Client: The target is the RinA family phage transcriptional regulator from Methylomusa anaerophila.

Target sequence: MAVCIKKHRLSKNTFKYVEQEIRQYKNNLKELSRLKNDIILETPEKQEGRSNSVGNSTASKAVKISMDRKIIELEKIQKAIEKTYHRLCHDKQSIMEEYWQSRYTTAGLAYKLGVDERTIRRWKQYIVYSVAAELNYL

Starting nanobody: EVQLQESGGGLVQAGGSLRLSCAASGSISSDDPAGWYRQAPGKQREVVAVIYDDGDTKYVDSVKGRFTISRDNAKNTVYLQMNSLKPEDTAVYYCNVEIISFPPYDEWGKGTLVTVSS

Predicted complex (target, then binder):
């Protein structure tokens, strides 16, 4: 029995925050790409007179990327969403792809999937809670 | 599935110009970042230029002012105009598109050789 169900409720604000992060998934991926490229393409810093102590500027930039707080934050959110996506059945994956990432309305998606709109709303709630769990909000 | 095919490489004298093209089969979105990378013999692959959905571009310092990345979404094609070529630009050039998906993944072309003779 899953006795831990319903012990942790999201506040209205946390629910909205997590849903917004799901909605912004594609934008967050573009921002992540831009942040990493900004580091990779910055002018190389002068290194102390060693040519190969930690490797080269590529290795130094990899360390910078791994330590950037915004990159870490976005990757944490990205990973939670991706992990949730892979656990979802096909119908719920369609919510992530078409409702949040595309412009399908609730009614349009309900029609496409052969379910009523209440079912779509219930599946959205399930997905938001699943992502919140991956982010340790529950 | 998206496949990328580069063209336009070849042998050119220093100071010359080449235009690389990268045609995509299948759907890519204007939202998907695109770029050109190169790999010289004995070196790691490096980013040369990137173009984002808002038209913003970034370049490695060694090519700024000489290379221009551009994108034609109607033709599903990314370009790299290379002017004032130097022997140091000799490399295999690869097209890249970061496909925004769950998870995101990189799609790479097979590469096109650019040789700049002195």
């Amino acid at each position: 029995m899953a006795v831990c169900i319903k012990k942790h409720r999201l506040s209205k604000n946390t629910f909205k925050y997590v849903e917004q992060e799901i909605r912004q998934y594609k934008n967050n991926l573009k921002e992540l790409s831009r942040l990493k490229n900004d580091i990779i393409l910055e002018t190389p810093e002068k290194q102390e007179g060693r040519s190969n102590s930690v490797g080269n500027s590529t290795a130094s930039k990899a360390v910078k990327i791994s330590m950037d707080r915004k990159i870490i934050e976005l990757e944490k959110i990205q990973k939670a969403i991706e992990k949730t996506y892979h656990r979802l059945c096909h119908d719920k994956q369609s919510i992530m792809e078409e409702y949040w990432q595309s412009r399908y309305t609730t009614a349009g998606l309900a029609y496409k999937l052969g379910v009523d709109e209440r079912t779509i709303r219930r599946w959205k709630q399930y997905i938001v809670y699943s992502v919140a769990a991956e982010l340790n909000y529950l | 599935e998206v496949q990328l095919q580069e063209s336009g490489g070849g042998l050119v004298q220093a100071g010359g110009s080449l235009r690389l093209s990268c045609a995509a089969s299948g759907s890519i979105s204007s939202d998907d970042p695109a770029g050109w990378y190169r790999q010289a013999p004995g070196k790691q692959r490096e980013v040369v230029a990137v173009i984002y959905d808002d038209g913003d571009t970034k370049y490695v310092d060694s090519v700024k002012g000489r290379f221009t990345i551009s994108r034609d979404n109607a033709k599903n094609t990314v370009y790299l105009q290379m002017n004032s070529l130097k022997p140091e630009d000799t490399a295999v050039y690869y097209c890249n598109v970061e496909i925004i998906s769950f998870p995101p993944y990189d799609e790479w072309g097979k590469g096109t050789l650019v040789t700049v003779s002195s």

Consultant: All structures here, and all verdicts on whether binding rises, falls or holds, are computed rather than measured.

Client: The first mutant takes the nanobody's valine 50 to histidine, numbering straight along the chain. Val50, in CDR2, only grazes the target's Asn37. What happens?

Consultant: It is far inferior to the starting design by the score, and no reliable bound arrangement is predicted. Losing so faint a contact hardly explains that, but a larger, polar ring may fit this spot poorly.

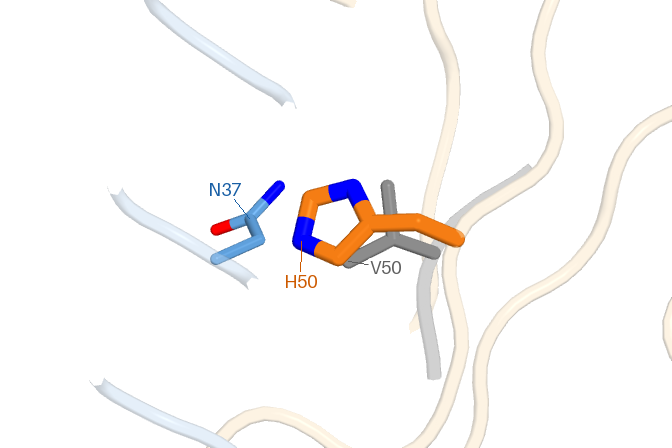
Valine 50 to histidine beside Asn37, with the old side chain gray, the new one orange and target residues blue. In every panel, a dashed line is a polar contact in that particular model; only those that persist from model to model count as bonds in the text.

Client: What about proline 104 to methionine? In CDR3, Pro104 rests against the target's Leu29.

Consultant: By the score, this mutant is inferior, and its placement on the target is uncertain. Proline's ring restricts the backbone, so it may hold the loop in a shape that flexible methionine does not support.

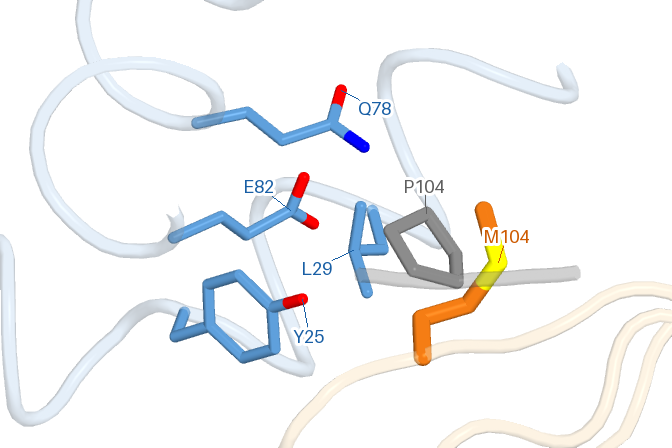
Proline 104 to methionine, with the target's Tyr25, Leu29, Gln78 and Glu82.

Client: Suppose we take valine 50 to threonine, at that light contact with Asn37?

Consultant: The result is far inferior by the score, with no dependable model of the complex. Threonine has nearly valine's shape, with a hydroxyl in place of a methyl, which suggests that polarity is a problem here even without added bulk.

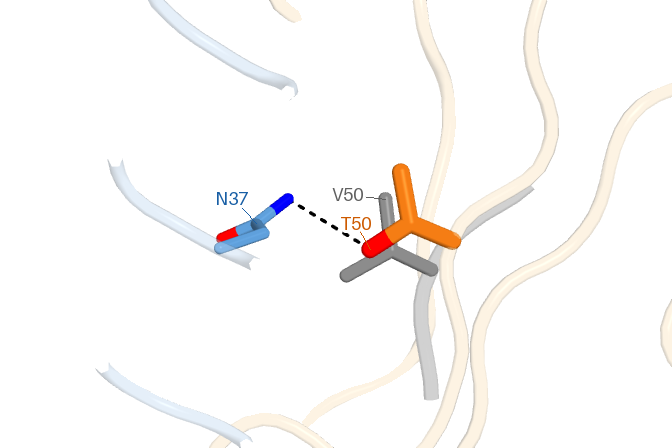
Valine 50 to threonine, with the target's Asn37.

Client: And serine 101 to aspartate? This CDR3 residue hydrogen-bonds through its backbone to the target's Tyr25.

Consultant: The score puts it about level, so the starting sequence remains the working design. The bond to Tyr25 persists, and the nanobody's Ile100 gains contact with the target's Lys30. A backbone bond can plausibly survive a change of side chain.

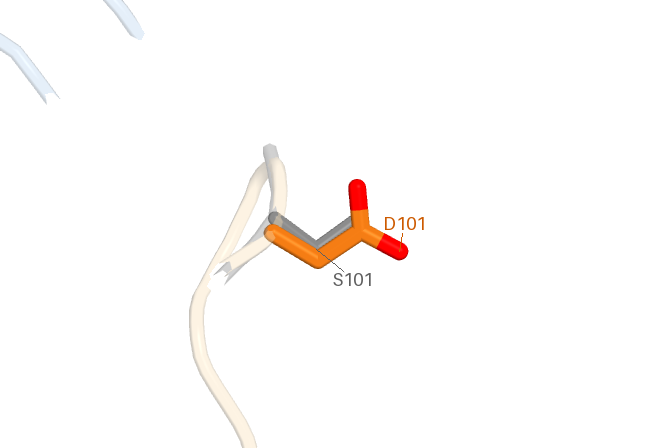
Serine 101 to aspartate, with no target residue near enough to be drawn.

Client: How does serine 101 to asparagine fare, at the same backbone link to Tyr25?

Consultant: It is comparable by the score and is not carried forward. Asn101 keeps that link. With a neutral amide and a charged carboxylate behaving alike, the side chain seems to contribute little.

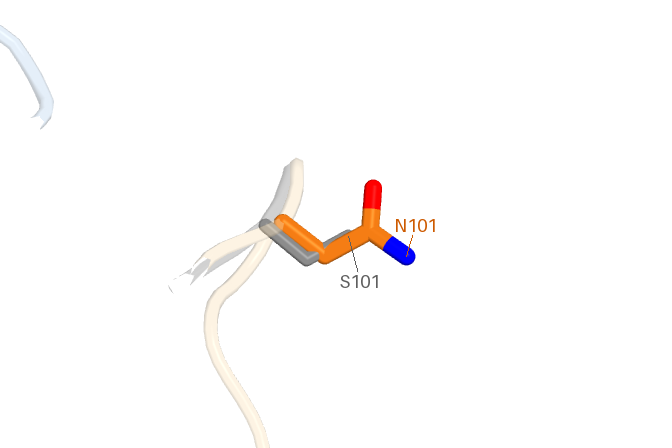
Serine 101 to asparagine, with no target residue close enough to appear.

Client: What does valine 50 to asparagine do, where the valine just brushes Asn37?

Consultant: That mutant is far inferior by the score, and the prediction settles on no trustworthy binding position. Histidine, threonine and asparagine are all more polar than valine. I infer that this position needs a nonpolar side chain, perhaps to support the nanobody's own structure.

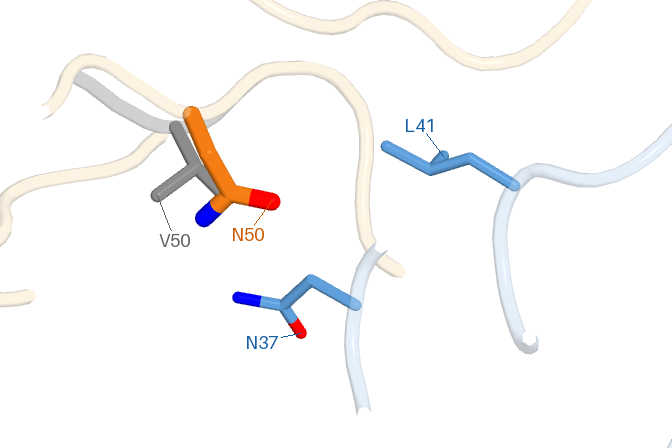
Valine 50 to asparagine, with the target's Asn37 and Leu41.

Client: Consider glutamate 98 to aspartate. Glu98, in CDR3, forms a hydrogen bond with the target's Ser33.

Consultant: By the score it is far inferior, and the complex cannot be modelled with confidence. Aspartate keeps the charge but is one carbon shorter, so it may fall short of Ser33 and leave that charge poorly paired.

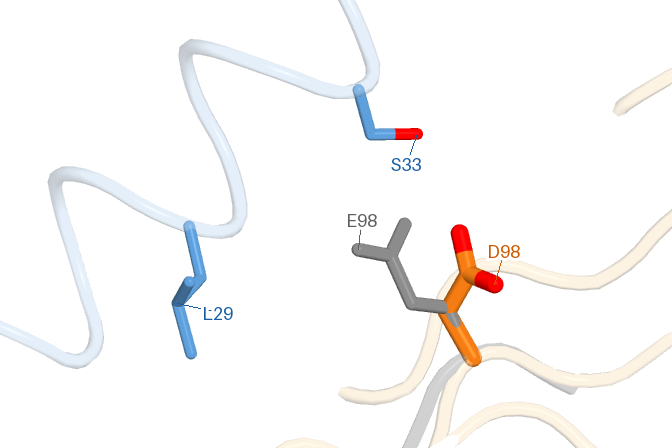
Glutamate 98 to aspartate, with the target's Leu29 and Ser33.

Client: What of glutamate 98 to glutamine, at that same hydrogen bond to Ser33?

Consultant: This one is superior by the score and becomes the working design. Gln98 still bonds to Ser33. It offers glutamate's reach without the charge, and a neutral amide probably costs less to withdraw from water when its partner is an uncharged hydroxyl.

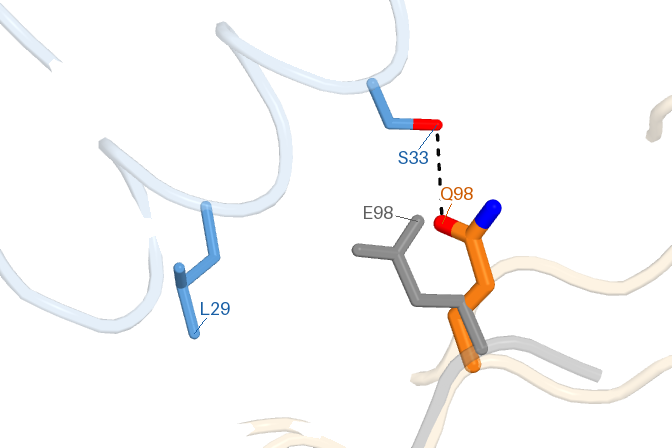
Glutamate 98 to glutamine, with the target's Leu29 and Ser33.

Client: With Gln98 in place, how about proline 103 to aspartate? Pro103, in CDR3, lies against the target's Glu82.

Consultant: The score rates it superior, making this the working design. Asp103 contacts the target's His86 instead of Glu82, while the nanobody's Asp31 loses its salt bridge to Lys30. A polar residue may suit the histidine, or removing proline may let the loop settle; the contacts alone do not decide.

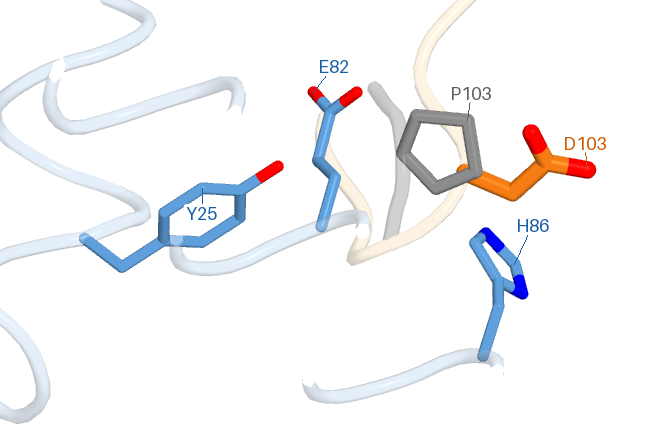
Proline 103 to aspartate, with the target's Tyr25, Glu82 and His86.

Client: Next is phenylalanine 102 to tyrosine. In the working design, this CDR3 residue nestles among the target's Tyr25, Ile81, Tyr85, Met96, Glu97 and Gln101, and its backbone hydrogen-bonds to His86.

Consultant: The mutant comes out far inferior by the score, with no credible docked structure. Tyrosine adds only a hydroxyl, so the likely explanation is a snug, largely hydrophobic pocket that offers it neither room nor a suitable partner.

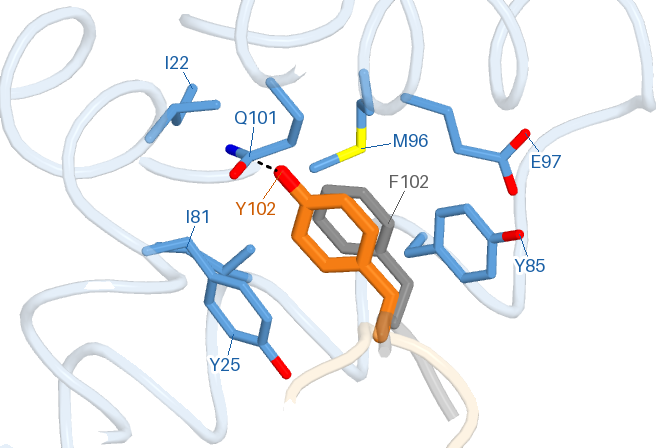
Phenylalanine 102 to tyrosine, with the target's Ile22, Tyr25, Ile81, Tyr85, Met96, Glu97 and Gln101.

Client: And glutamine 98 to tyrosine, where the glutamine hydrogen-bonds to Ser33?

Consultant: Against the working design, it is far inferior by the score. Tyr98 touches Ser33 without bonding to it. The nanobody also loses a salt bridge from Asp53 to the target's Arg34, and a contact from Val60 to the target's Leu41. The bulky ring may nudge the whole binder out of position.

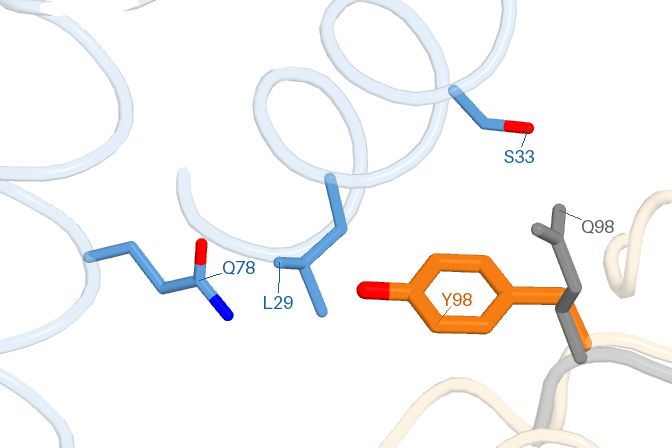
Glutamine 98 to tyrosine, with the target's Leu29, Ser33 and Gln78.

Client: What follows from proline 104 to tyrosine? Pro104 now touches both Leu29 and Glu82 on the target.

Consultant: The score marks it as far inferior. Tyr104 keeps Leu29 but not Glu82, and Ser101 loses its backbone bond to Tyr25. Asp31 regains its salt bridge to Lys30 and Asp103 gains a hydrogen bond to His86, yet these do not compensate. Exchanging proline for a large aromatic residue probably distorts the loop.

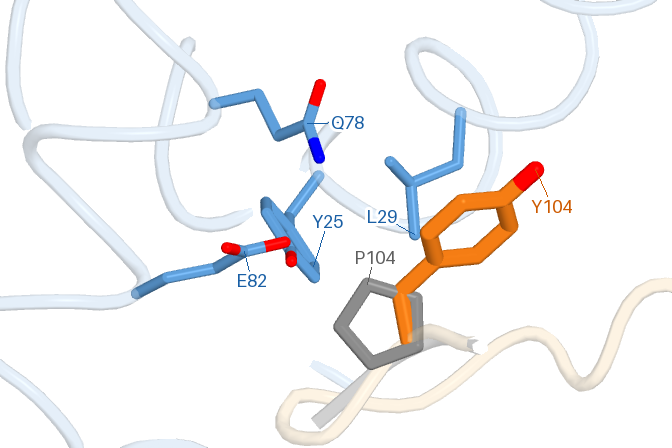
Proline 104 to tyrosine, with the target's Tyr25, Leu29, Gln78 and Glu82.

Client: How about aspartate 103 to serine, where the aspartate leans on His86?

Consultant: It is superior by the score, and Ser103 joins Gln98 in the working design. The contact with His86 becomes a hydrogen bond. A small hydroxyl may meet the histidine at a better angle, and it removes a negative charge from the vicinity of the target's Glu82.

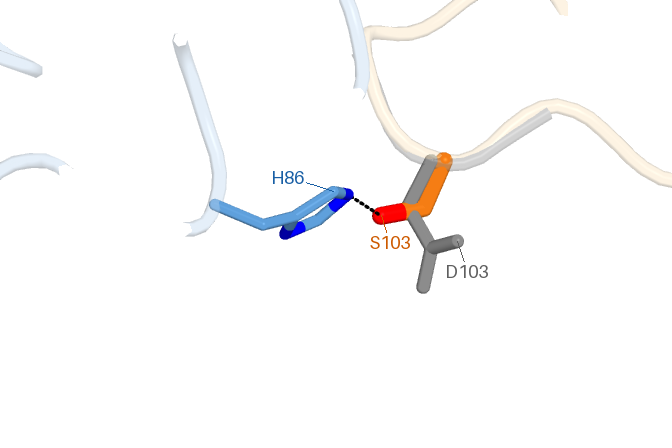
Aspartate 103 to serine, with the target's His86.

Client: What happens with serine 101 to threonine, at the backbone bond to Tyr25?

Consultant: The two are roughly equivalent by the score, so serine stays. Thr101 preserves the bond, as aspartate and asparagine do, which again suggests that the backbone does the work here.

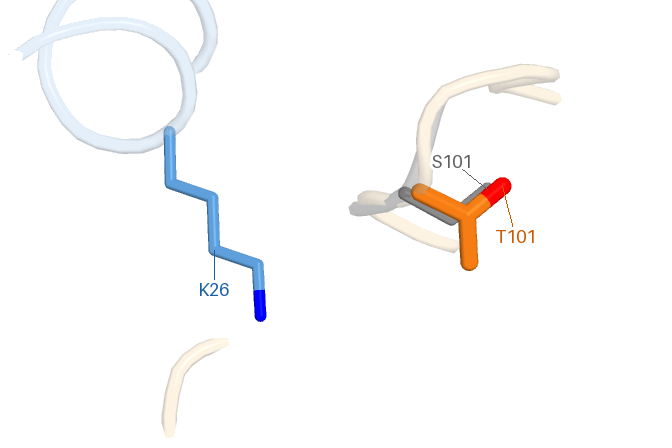
Serine 101 to threonine, with the target's Lys26.

Client: And proline 104 to arginine, where the proline sits against Leu29 and Glu82?

Consultant: By the score it is about even, and the working design keeps proline. Arg104 retains both contacts and forms salt bridges with the target's Glu75 and Glu82, while the nanobody's Tyr52 gains a hydrogen bond to Ser33. Those charge pairs, which methionine and tyrosine cannot make, may just offset the loss of proline's rigidity.

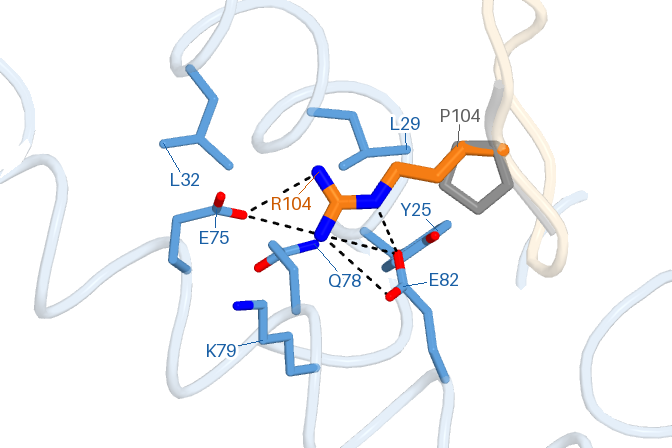
Proline 104 to arginine, with the target's Tyr25, Leu29, Leu32, Glu75, Gln78, Lys79 and Glu82.

Client: Which design is best overall?

Consultant: The one carrying glutamate 98 to glutamine and proline 103 to serine, the latter reached by way of aspartate. It is far superior to the start by the score, and its interface is predicted with confidence.

Final sequence: EVQLQESGGGLVQAGGSLRLSCAASGSISSDDPAGWYRQAPGKQREVVAVIYDDGDTKYVDSVKGRFTISRDNAKNTVYLQMNSLKPEDTAVYYCNVQIISFSPYDEWGKGTLVTVSS

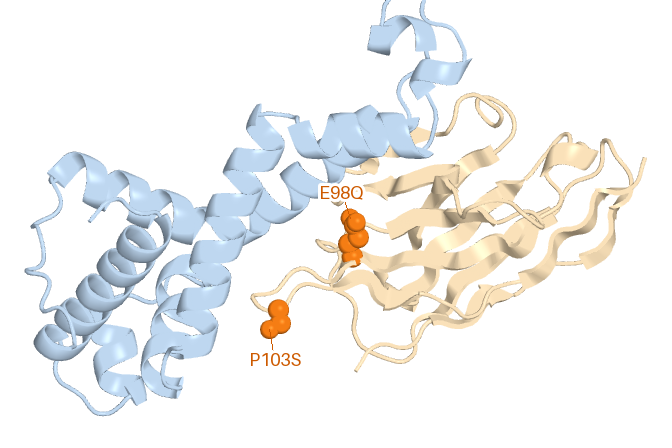
The whole final complex, with the target pale blue, the nanobody pale orange and the side chains that differ from the start as orange spheres.

Client: So what does this target want from a binder?

Consultant: The predictions favor a CDR3 fitted closely to a mostly helical surface. They favor phenylalanine at 102, in the pocket around the target's Tyr25, Ile81, Tyr85 and Met96. Position 98 does best with a neutral amide that reaches Ser33, and 103 with a small hydroxyl for His86. At 104, proline suits Leu29 and Glu82, with arginine a comparable alternative. Position 101 bonds to Tyr25 through its backbone and accepts all the small polar replacements tried.

The modelled interface also relies on charge pairing: the nanobody's Asp31 and Asp53 with Lys30, Asp54 and Asp56 with Arg34, and Lys58 with Asp38. Its Tyr52 hydrogen-bonds to Asn37, Ile100 lies against Lys26, Leu29 and Lys30, and framework residues Val47 and Val60 cover Leu41. None of these is replaced in any mutant, so their individual importance is untested.

The predictions favor keeping valine at 50, despite its slight contact, and avoiding polar residues there. They also argue against aspartate or tyrosine at 98, tyrosine at 102, and methionine or tyrosine at 104.